Designing an antibody Fv against a DUF3368 domain-containing protein

The target is a DUF3368 domain-containing protein from Acidobacteriota, and its sequence is: MTVVADSSPLIILAKLGCFDLLNKLYPHLYISAEVHREVVIAGAGLPGASEVAKSQWIEVKHLLHPGDLPAVQQKFGLGVGELSTILLGKELKADAVLLDDYHARKLAKEENLRVRGSIGLLEAFYRRGYLSDLRGVFQQLISHNVYIDRRLLNRRLLALGITPL
The starting binder, with VH and VL each numbered sequentially from its own first residue, is: VH: QVQLQQSGAEVKKPGSSVKVSCKASGGSINSGGISWVRQAPGQGLEWMGGIIPRYDATNYAQKFQGRVTITADESTSTAYMELSSLRSEDTAVYYCAQRPLIDPAPDYWGKGTLVTVSS VL: SYVLTQPPSASGTPGQRVAISCSGSNSNIGSYEVHWYQQLPGAAPKLLIYSNDERASGVPDRFSGSNSGTSASLAISRLQSEDEADYYCAAWDYSLNAWVFGGGTKVTVL

Predicted complex (target, then binder):
Amino acid sequence: MTVVADSSPLIILAKLGCFDLLNKLYPHLYISAEVHREVVIAGAGLPGASEVAKSQWIEVKHLLHPGDLPAVQQKFGLGVGELSTILLGKELKADAVLLDDYHARKLAKEENLRVRGSIGLLEAFYRRGYLSDLRGVFQQLISHNVYIDRRLLNRRLLALGITPL
Amino acid sequence: QVQLQQSGAEVKKPGSSVKVSCKASGGSINSGGISWVRQAPGQGLEWMGGIIPRYDATNYAQKFQGRVTITADESTSTAYMELSSLRSEDTAVYYCAQRPLIDPAPDYWGKGTLVTVSS
Amino acid sequence: SYVLTQPPSASGTPGQRVAISCSGSNSNIGSYEVHWYQQLPGAAPKLLIYSNDERASGVPDRFSGSNSGTSASLAISRLQSEDEADYYCAAWDYSLNAWVFGGGTKVTVL
């Protein structure tokens, strides 16, 4: 199973204390060199940096066609981390890519890649029994990120038989 | 197997333009990126630029910015490279190369198109 | 002049090992993987080694690649007469926003 992750899911899971659960779901994970630089180098001292740096189950990969990044970035206007994740996913014929940005997720789906976001990962942890308090984690998620729609989270909780926020 | 068929040799005068074609057969032009590389007589290889036809996304080497235009026509499975304001130092063999979906680097090269620029 | 530096020539007798160096900088080989191309006389270039050390399809195992820091090397073991060709290294360069090639090395089989 080949899975490639963008910076955002890694950072969010680290903030929530859920980073190690990702290893239970994916025994091996790929990130681009660009994502590694964003999280570990540029993000030194911030959530996700030490977690990614010391995770031997996360493999850093270079794009085989790095010249594609400038051309695709000029065309779509997305971030380097998101584009390198999508391009690496295509190069590796990934089974899934982990992306949160709406426009990045849309492009990945157009490229026939399966997409999972941080919310979907947390639900997967709950369904697998790795995470017992999904509601509490969703509440922490809102406290860290003002752009998440509470109604979306409540629909997910209600579908699982859990008390809404 | 993909084959790249390039247009024939051309003789051009300084100041004019040339447009070289590169037709993919046995595969789709959309299966990967296409690069243009030239080689002056007795010289090495020089990358000019490339296109990702699926996205119509181009990238040009800084040396050729403003003089080169790379395009692709999906309906004919053909890529084009146009070089304007020709000079004698533009005399070269111009290659197109495509990377296949399965192989990560350009592995299919056209036979080249000789462009001679002389008065 | 070329961004990547290669010796202009190398030679050996059949059965010997020949190595070709490729010297770059942090903006190219120090940041990106190296590819090697073979160009036989009168022919288009052909991919030989990609991603530092991976052989392209149909390339014999006597061809190998390696890299360290800002330098790379192509080795040809058990040299054969059909190996007489020009050899080019290539890498992406982020400061030039371009693929860069070495100047080429003509291998002669004596």
The structures and binding effects described here are all model predictions, not experimental findings.

The first design puts aspartate in place of Tyr55 in VH. Tyr55 sits in CDR-H2, where its ring packs against Val72, Phe76 and Glu111 of the target. Its side chain hydrogen-bonds to Lys90 and Glu111, and its backbone to Lys75. The aspartate variant is predicted to show reduced binding to the target. The model no longer places the binder with confidence, so no replacement contacts can be described. A likely reason is that aspartate has no ring to cover Val72 and Phe76, and it brings a negative charge close to Glu111.

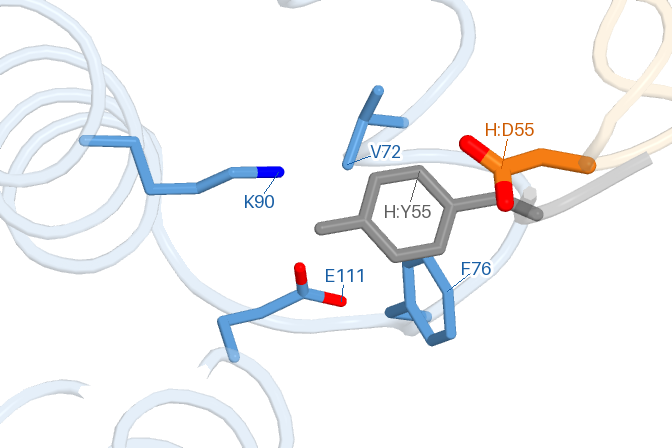
Aspartate (orange) in place of VH Tyr55 (gray), with target residues Val72, Phe76, Lys90 and Glu111 in blue. Here and below, any dashes link polar atoms that lie close in one sampled model; the description keeps to bonds found in a majority of the models.

The next design puts glycine in place of Asp103 in VH. Asp103 lies in CDR-H3 and makes no steady contact with the target. If this mutation is engineered into the binder, the target is predicted to find it a much tighter partner. The backbone of Gly103 now hydrogen-bonds with the backbone of Glu91, and neighboring VH Ile102 packs against Lys93. Losing a negative side chain probably lets the loop sit more comfortably beside Glu91. Gly103 is carried forward in the template.

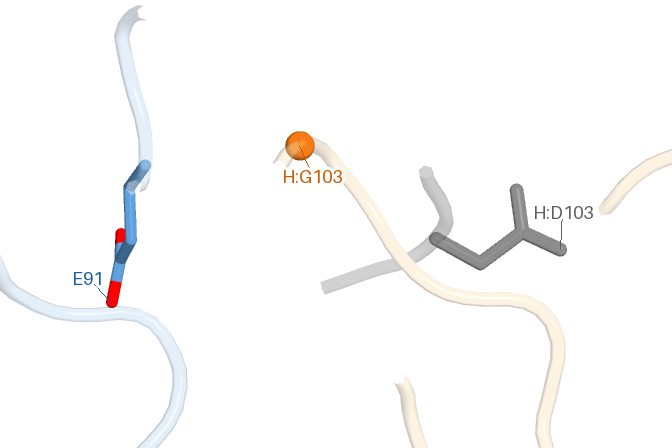
Glycine in place of VH Asp103, near target residue Glu91, with the old binder laid onto the new pose.

Three VH mutations come together in the next design: lysine in place of Asn59, leucine in place of Arg99 and tryptophan in place of Ile102. In CDR-H2, the Asn59 side chain hydrogen-bonds to the backbone of Gly67. In CDR-H3, Arg99 forms a salt bridge with Asp68 and both packs on and hydrogen-bonds to His65, while Ile102 packs against Lys93. Applied together, these mutations are expected to yield a far looser binder of the target. None of the three new side chains has a reliable placement. Leucine cannot replace the charge that Arg99 offers Asp68, which may contribute, but this design cannot divide the blame. The template is unchanged.

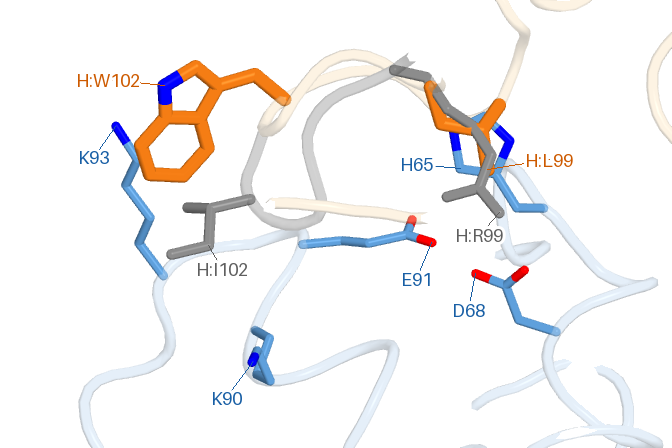
Leucine in place of VH Arg99 and tryptophan in place of VH Ile102, laid onto the earlier design's pose, near target residues His65, Asp68, Lys90, Glu91 and Lys93.

Lysine in place of Arg99 in VH is a gentler change at the same CDR-H3 position. It keeps the positive charge facing Asp68, but not the arginine group that also packs on and hydrogen-bonds to His65. The complex between the target and this variant is predicted to bind far less tightly than the template. Its pose is too uncertain to show what lysine touches. The inference is that charge alone is not enough here, and that arginine's broader, flatter head group matters as well.

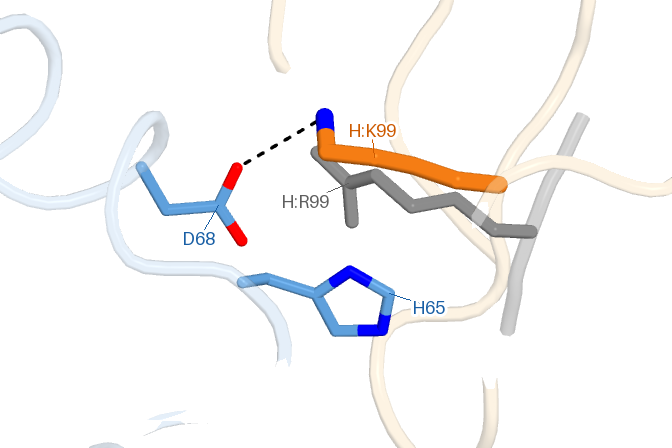
Lysine in place of VH Arg99, near target residues His65 and Asp68.

The next design puts glutamate in place of Tyr55 in VH. In the template, this tyrosine still packs on Val72, Phe76 and Glu111 and hydrogen-bonds to Lys90 and Glu111. The predicted interface of the glutamate variant is likely much worse than the template's. Again, the model offers no dependable pose. Glutamate could in principle attract Lys90, but it lacks the aromatic surface and places a negative charge near Glu111, which probably outweighs that attraction.

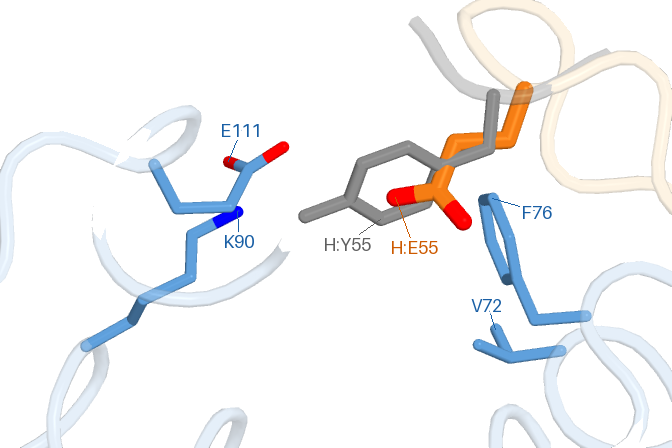
Glutamate in place of VH Tyr55, near target residues Val72, Phe76, Lys90 and Glu111.

Asparagine in place of Arg99 in VH tests a side chain that is polar but uncharged and shorter. The arginine it replaces holds the salt bridge to Asp68 and the contacts with His65. The variant's binding to the target is predicted to fall far short of the template's. No confident arrangement emerges for Asn99. Asparagine can still hydrogen-bond, but it has neither the reach nor the charge to pair with Asp68, a likely cause of the loss.

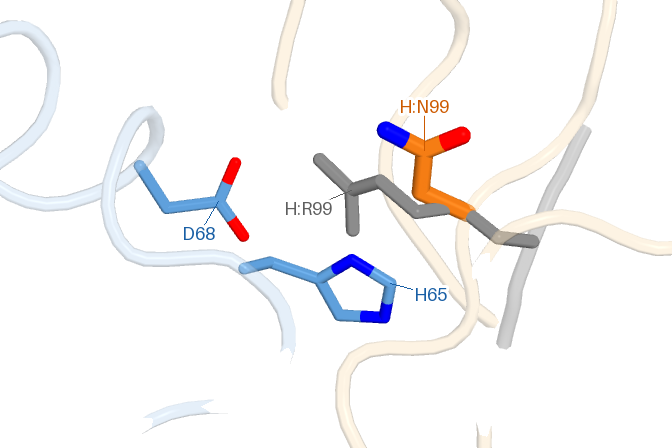
Asparagine in place of VH Arg99, near target residues His65 and Asp68.

The next design puts lysine in place of Arg54 in VH. Arg54 is in CDR-H2, where it forms a salt bridge with Glu111 while lying close to Lys90, a residue of like charge. The lysine variant is predicted to show reduced binding to the target, though the loss is not among the largest. Lys54 keeps both the salt bridge with Glu111 and the unfavorable closeness to Lys90. The listed contacts therefore do not explain the drop.

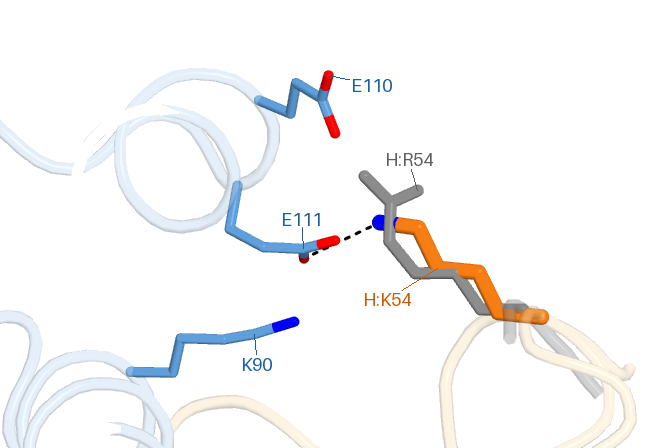
Lysine in place of VH Arg54, near target residues Lys90, Glu110 and Glu111.

Attention moves to the light chain, with aspartate in place of Glu33 in VL. Glu33 is in CDR-L1 and packs against His62, in a loop of the target. If this mutation is engineered into the binder, the target is predicted to find it a tighter partner. Asp33 still packs on His62, and the backbone of nearby VL Ser31 gains a hydrogen bond to the same residue. The shorter acid may let the loop settle closer, though that is only an inference. Asp33 joins Gly103 in the template.

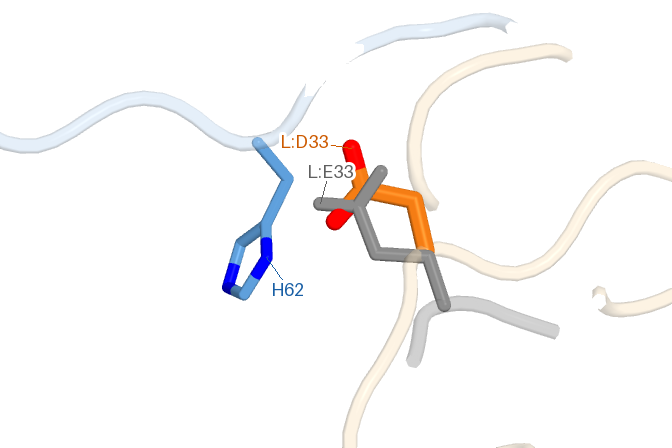
Aspartate in place of VL Glu33, near target residue His62.

The next design combines arginine in place of Tyr55 and leucine in place of Ile102, both in VH, with methionine in place of Tyr32 in VL. Tyr55 has the ring packing and hydrogen bonds already described, Ile102 packs on Lys93, and Tyr32, in CDR-L1, packs on Pro66. Together, the mutations are predicted to yield a far looser binder of the target. The binder also moves to a different site. There Arg55 forms salt bridges with Asp6, Glu38 and Glu82, Leu102 packs on Asp100, Ile119, Ile148 and Leu152, and Met32 makes only marginal contact with Lys106. Arginine's charge probably suits that acidic patch better than the original site near Lys90, but the three mutations cannot be judged separately.

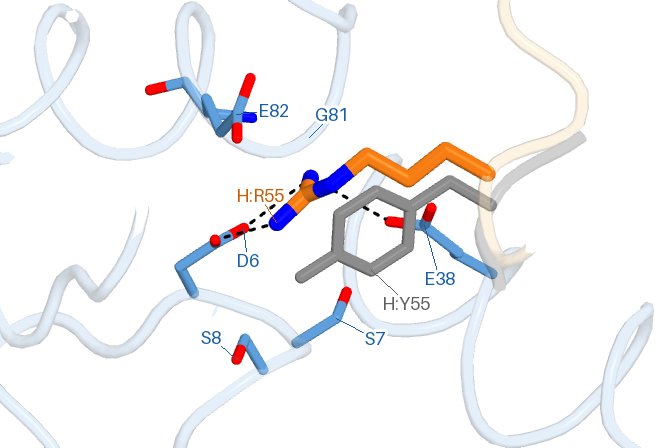
Arginine in place of VH Tyr55, near target residues Asp6, Ser7, Ser8, Glu38, Gly81 and Glu82, with the old binder laid onto the new pose.

Another VH combination puts glutamate in place of Asp56, serine in place of Thr58 and leucine in place of Arg99. In the template, the two CDR-H2 residues touch the target only lightly, Asp56 at Lys75 and Thr58 at Ala71, whereas Arg99 is firmly engaged with His65 and Asp68. The complex between the target and this variant is predicted to bind far less tightly than the template. The model gives no trustworthy pose for any of the three. The loss of arginine's charge opposite Asp68 is a plausible contributor, but it is not isolated here.

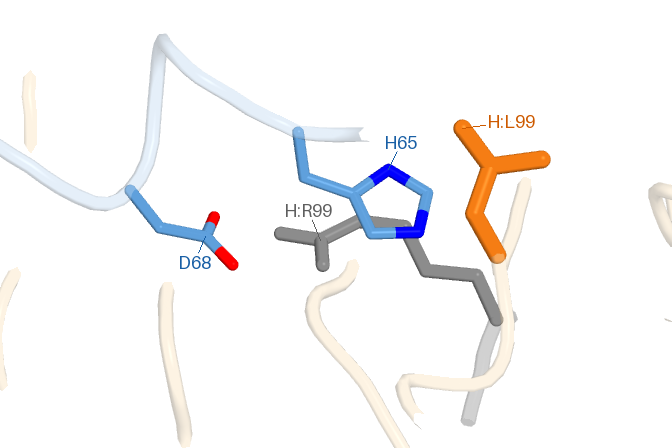
Leucine in place of VH Arg99, near target residues His65 and Asp68.

The next design joins proline in place of Thr58 and phenylalanine in place of Leu101, both in VH, with glutamine in place of Ser51 in VL. All three original residues have slight contacts: Thr58 with Ala71, Leu101 with Lys90 and Glu91, and Ser51, in CDR-L2, with Leu64. The predicted interface is likely much worse than the template's. Yet Phe101 now packs on Lys90 and Gln51 on Leu64, while Pro58 lightly touches Ala71 and Gln74. The backbone of VH Tyr55 gains a hydrogen bond to Lys75, but its side chain loses the one to Lys90, and Gly103 loses its backbone hydrogen bond with Lys90. The added bulk may disturb these polar contacts, although no single mutation can be blamed.

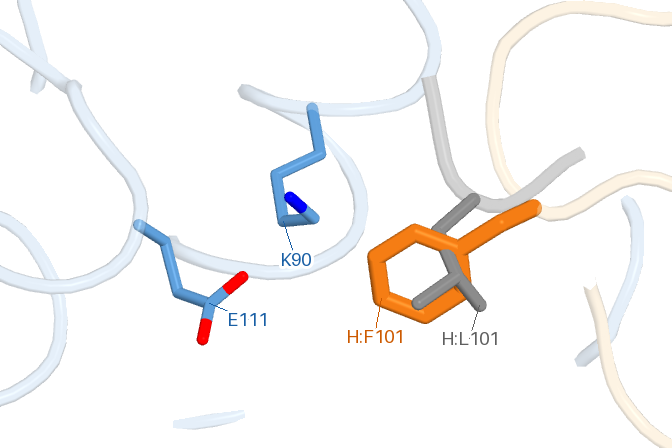
Phenylalanine in place of VH Leu101, near target residues Lys90 and Glu111.

Leucine in place of Arg99 in VH now appears alone. The arginine's role is unchanged: a salt bridge with Asp68, plus packing and a hydrogen bond at His65. The variant's binding to the target is predicted to fall far below the template's. As before, Leu99 has no confident placement. With nothing else altered, this loss belongs to the one mutation. Leucine is greasy and uncharged, so it probably leaves Asp68 without a partner.

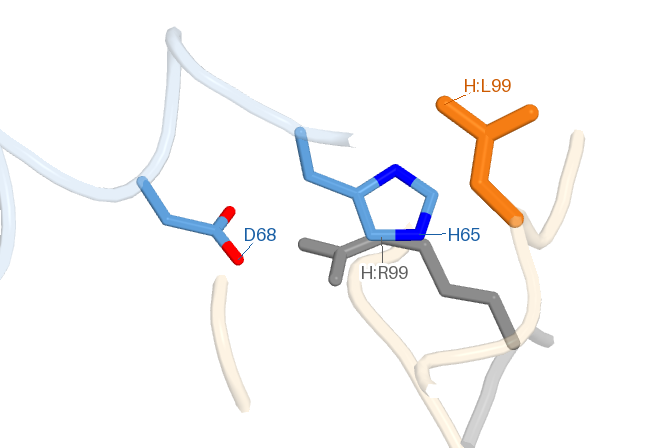
Leucine as the only mutation, in place of VH Arg99, near target residues His65 and Asp68.

The next design has leucine in place of Ile29 and glycine in place of Pro106 in VH, with tyrosine in place of Asp33 in VL. Ile29, in CDR-H1, and Pro106, in CDR-H3, make no steady target contact, while Asp33 packs on His62. The combined variant is predicted to show improved binding to the target. Tyr33 packs across His62, Leu63 and Leu64, and its side chain hydrogen-bonds to the backbone of His62. VH Ile102 also gains packing on Lys90. The tyrosine's larger aromatic surface is a reasonable explanation, but the two VH mutations came with it, so the credit stays shared. All three enter the template.

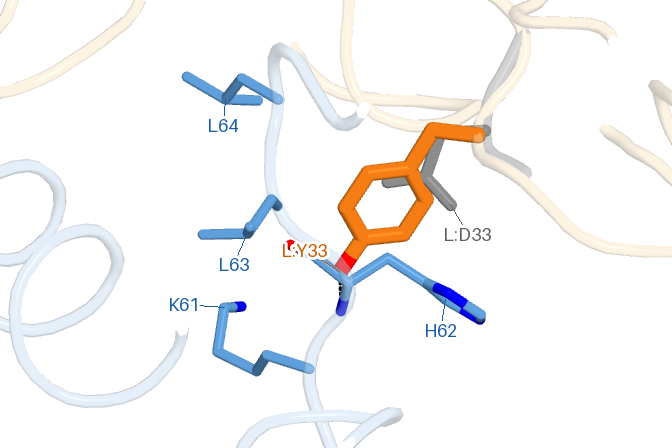
Tyrosine in place of VL Asp33, near target residues Lys61, His62, Leu63 and Leu64.

The next design puts tyrosine in place of Asp56 in VH. In the current template, this CDR-H2 aspartate forms a salt bridge with Lys75, and its backbone hydrogen-bonds to the same lysine. If the mutation is engineered into the binder, the target is predicted to find it a much looser partner. Tyr56 makes no steady contact. VH Pro100 gains a backbone hydrogen bond to His65, but Gly103 loses its backbone bonds with Lys90 and Glu91, and VL Tyr33 loses its bond to His62. The simplest inference is that neutral tyrosine cannot replace the negative charge that pairs with Lys75.

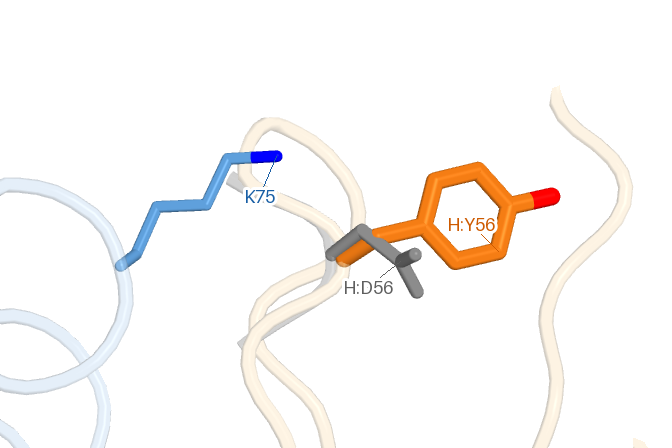
Tyrosine in place of VH Asp56, near target residue Lys75.

Threonine in place of Ser31 in VL adds one methyl group in CDR-L1. Ser31 meets the target through its backbone, which hydrogen-bonds to His62. The mutation is predicted to yield a binder roughly equivalent to the template. Thr31 keeps the backbone hydrogen bond, as might be expected when the side chain is not the part involved, while VL Tyr50 loses its packing on Leu64. With no clear gain, Ser31 stays in the template.

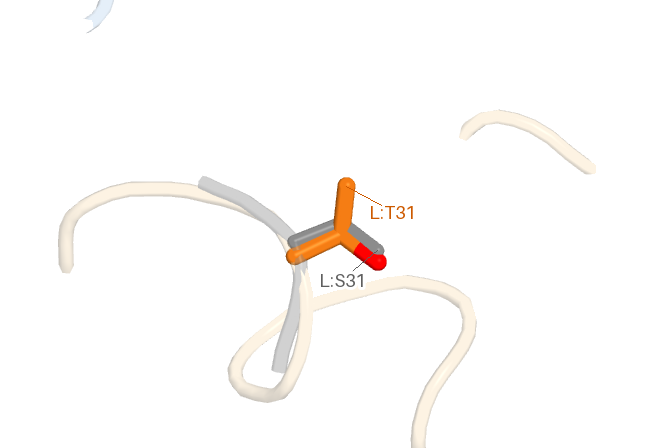
Threonine in place of VL Ser31, with no target residue close enough to be drawn.

The next design puts serine in place of Tyr55 in VH, removing the ring that packs on Val72, Phe76 and Glu111 along with the hydrogen bonds to Lys90 and Glu111. The complex between the target and this variant is predicted to bind far less tightly than the template. No confident pose remains. Serine adds no charge, so repulsion is not needed to explain the loss; the missing aromatic surface is the likelier cause.

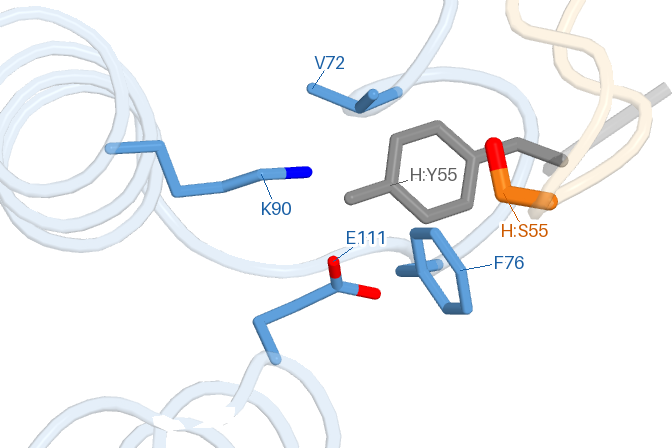
Serine in place of VH Tyr55, near target residues Val72, Phe76, Lys90 and Glu111.

The best design overall is therefore the one that introduced VL Tyr33. Relative to the starting binder, it carries leucine in place of Ile29, glycine in place of Asp103 and glycine in place of Pro106 in VH, and tyrosine in place of Glu33 in VL. It is predicted to bind far better than the start, and its sequence is: VH: QVQLQQSGAEVKKPGSSVKVSCKASGGSLNSGGISWVRQAPGQGLEWMGGIIPRYDATNYAQKFQGRVTITADESTSTAYMELSSLRSEDTAVYYCAQRPLIGPAGDYWGKGTLVTVSS VL: SYVLTQPPSASGTPGQRVAISCSGSNSNIGSYYVHWYQQLPGAAPKLLIYSNDERASGVPDRFSGSNSGTSASLAISRLQSEDEADYYCAAWDYSLNAWVFGGGTKVTVL

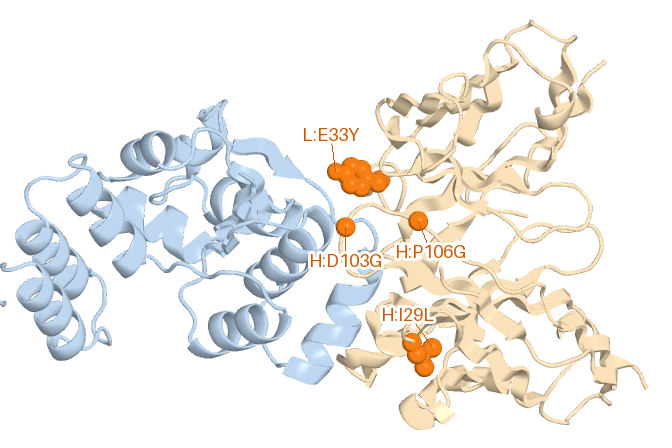
The whole complex, with the target in pale blue, the binder in pale orange and the side chains that differ from the start as orange spheres.

For this target, the predictions favor a binder anchored by two VH side chains. Position 55 needs tyrosine, whose ring covers Val72 and Phe76 while its polar end reaches Lys90 and Glu111. Aspartate, glutamate and serine each weaken the predicted binding, and arginine does so in company with other mutations. Position 99 needs arginine, facing Asp68 and His65; lysine, asparagine and leucine all fail there by a wide margin, so neither charge nor polarity alone seems sufficient.

Around these anchors, the predictions favor arginine over lysine at VH 54, beside Glu111, and aspartate over tyrosine at VH 56, beside Lys75. Glycine suits VH 103, where the backbone runs close to Lys90 and Glu91. In VL, position 33 favors aspartate over glutamate, and probably tyrosine over both, though tyrosine was tried only alongside other mutations. Position 31 tolerates serine or threonine. VL Tyr32, Trp92 and Trp99 form an aromatic cluster around Pro66 that seems worth keeping, though none of them has been tested alone. What to avoid is a negative or small side chain at VH 55, any of the tried substitutes for VH Arg99, and the loss of the acid at VH 56.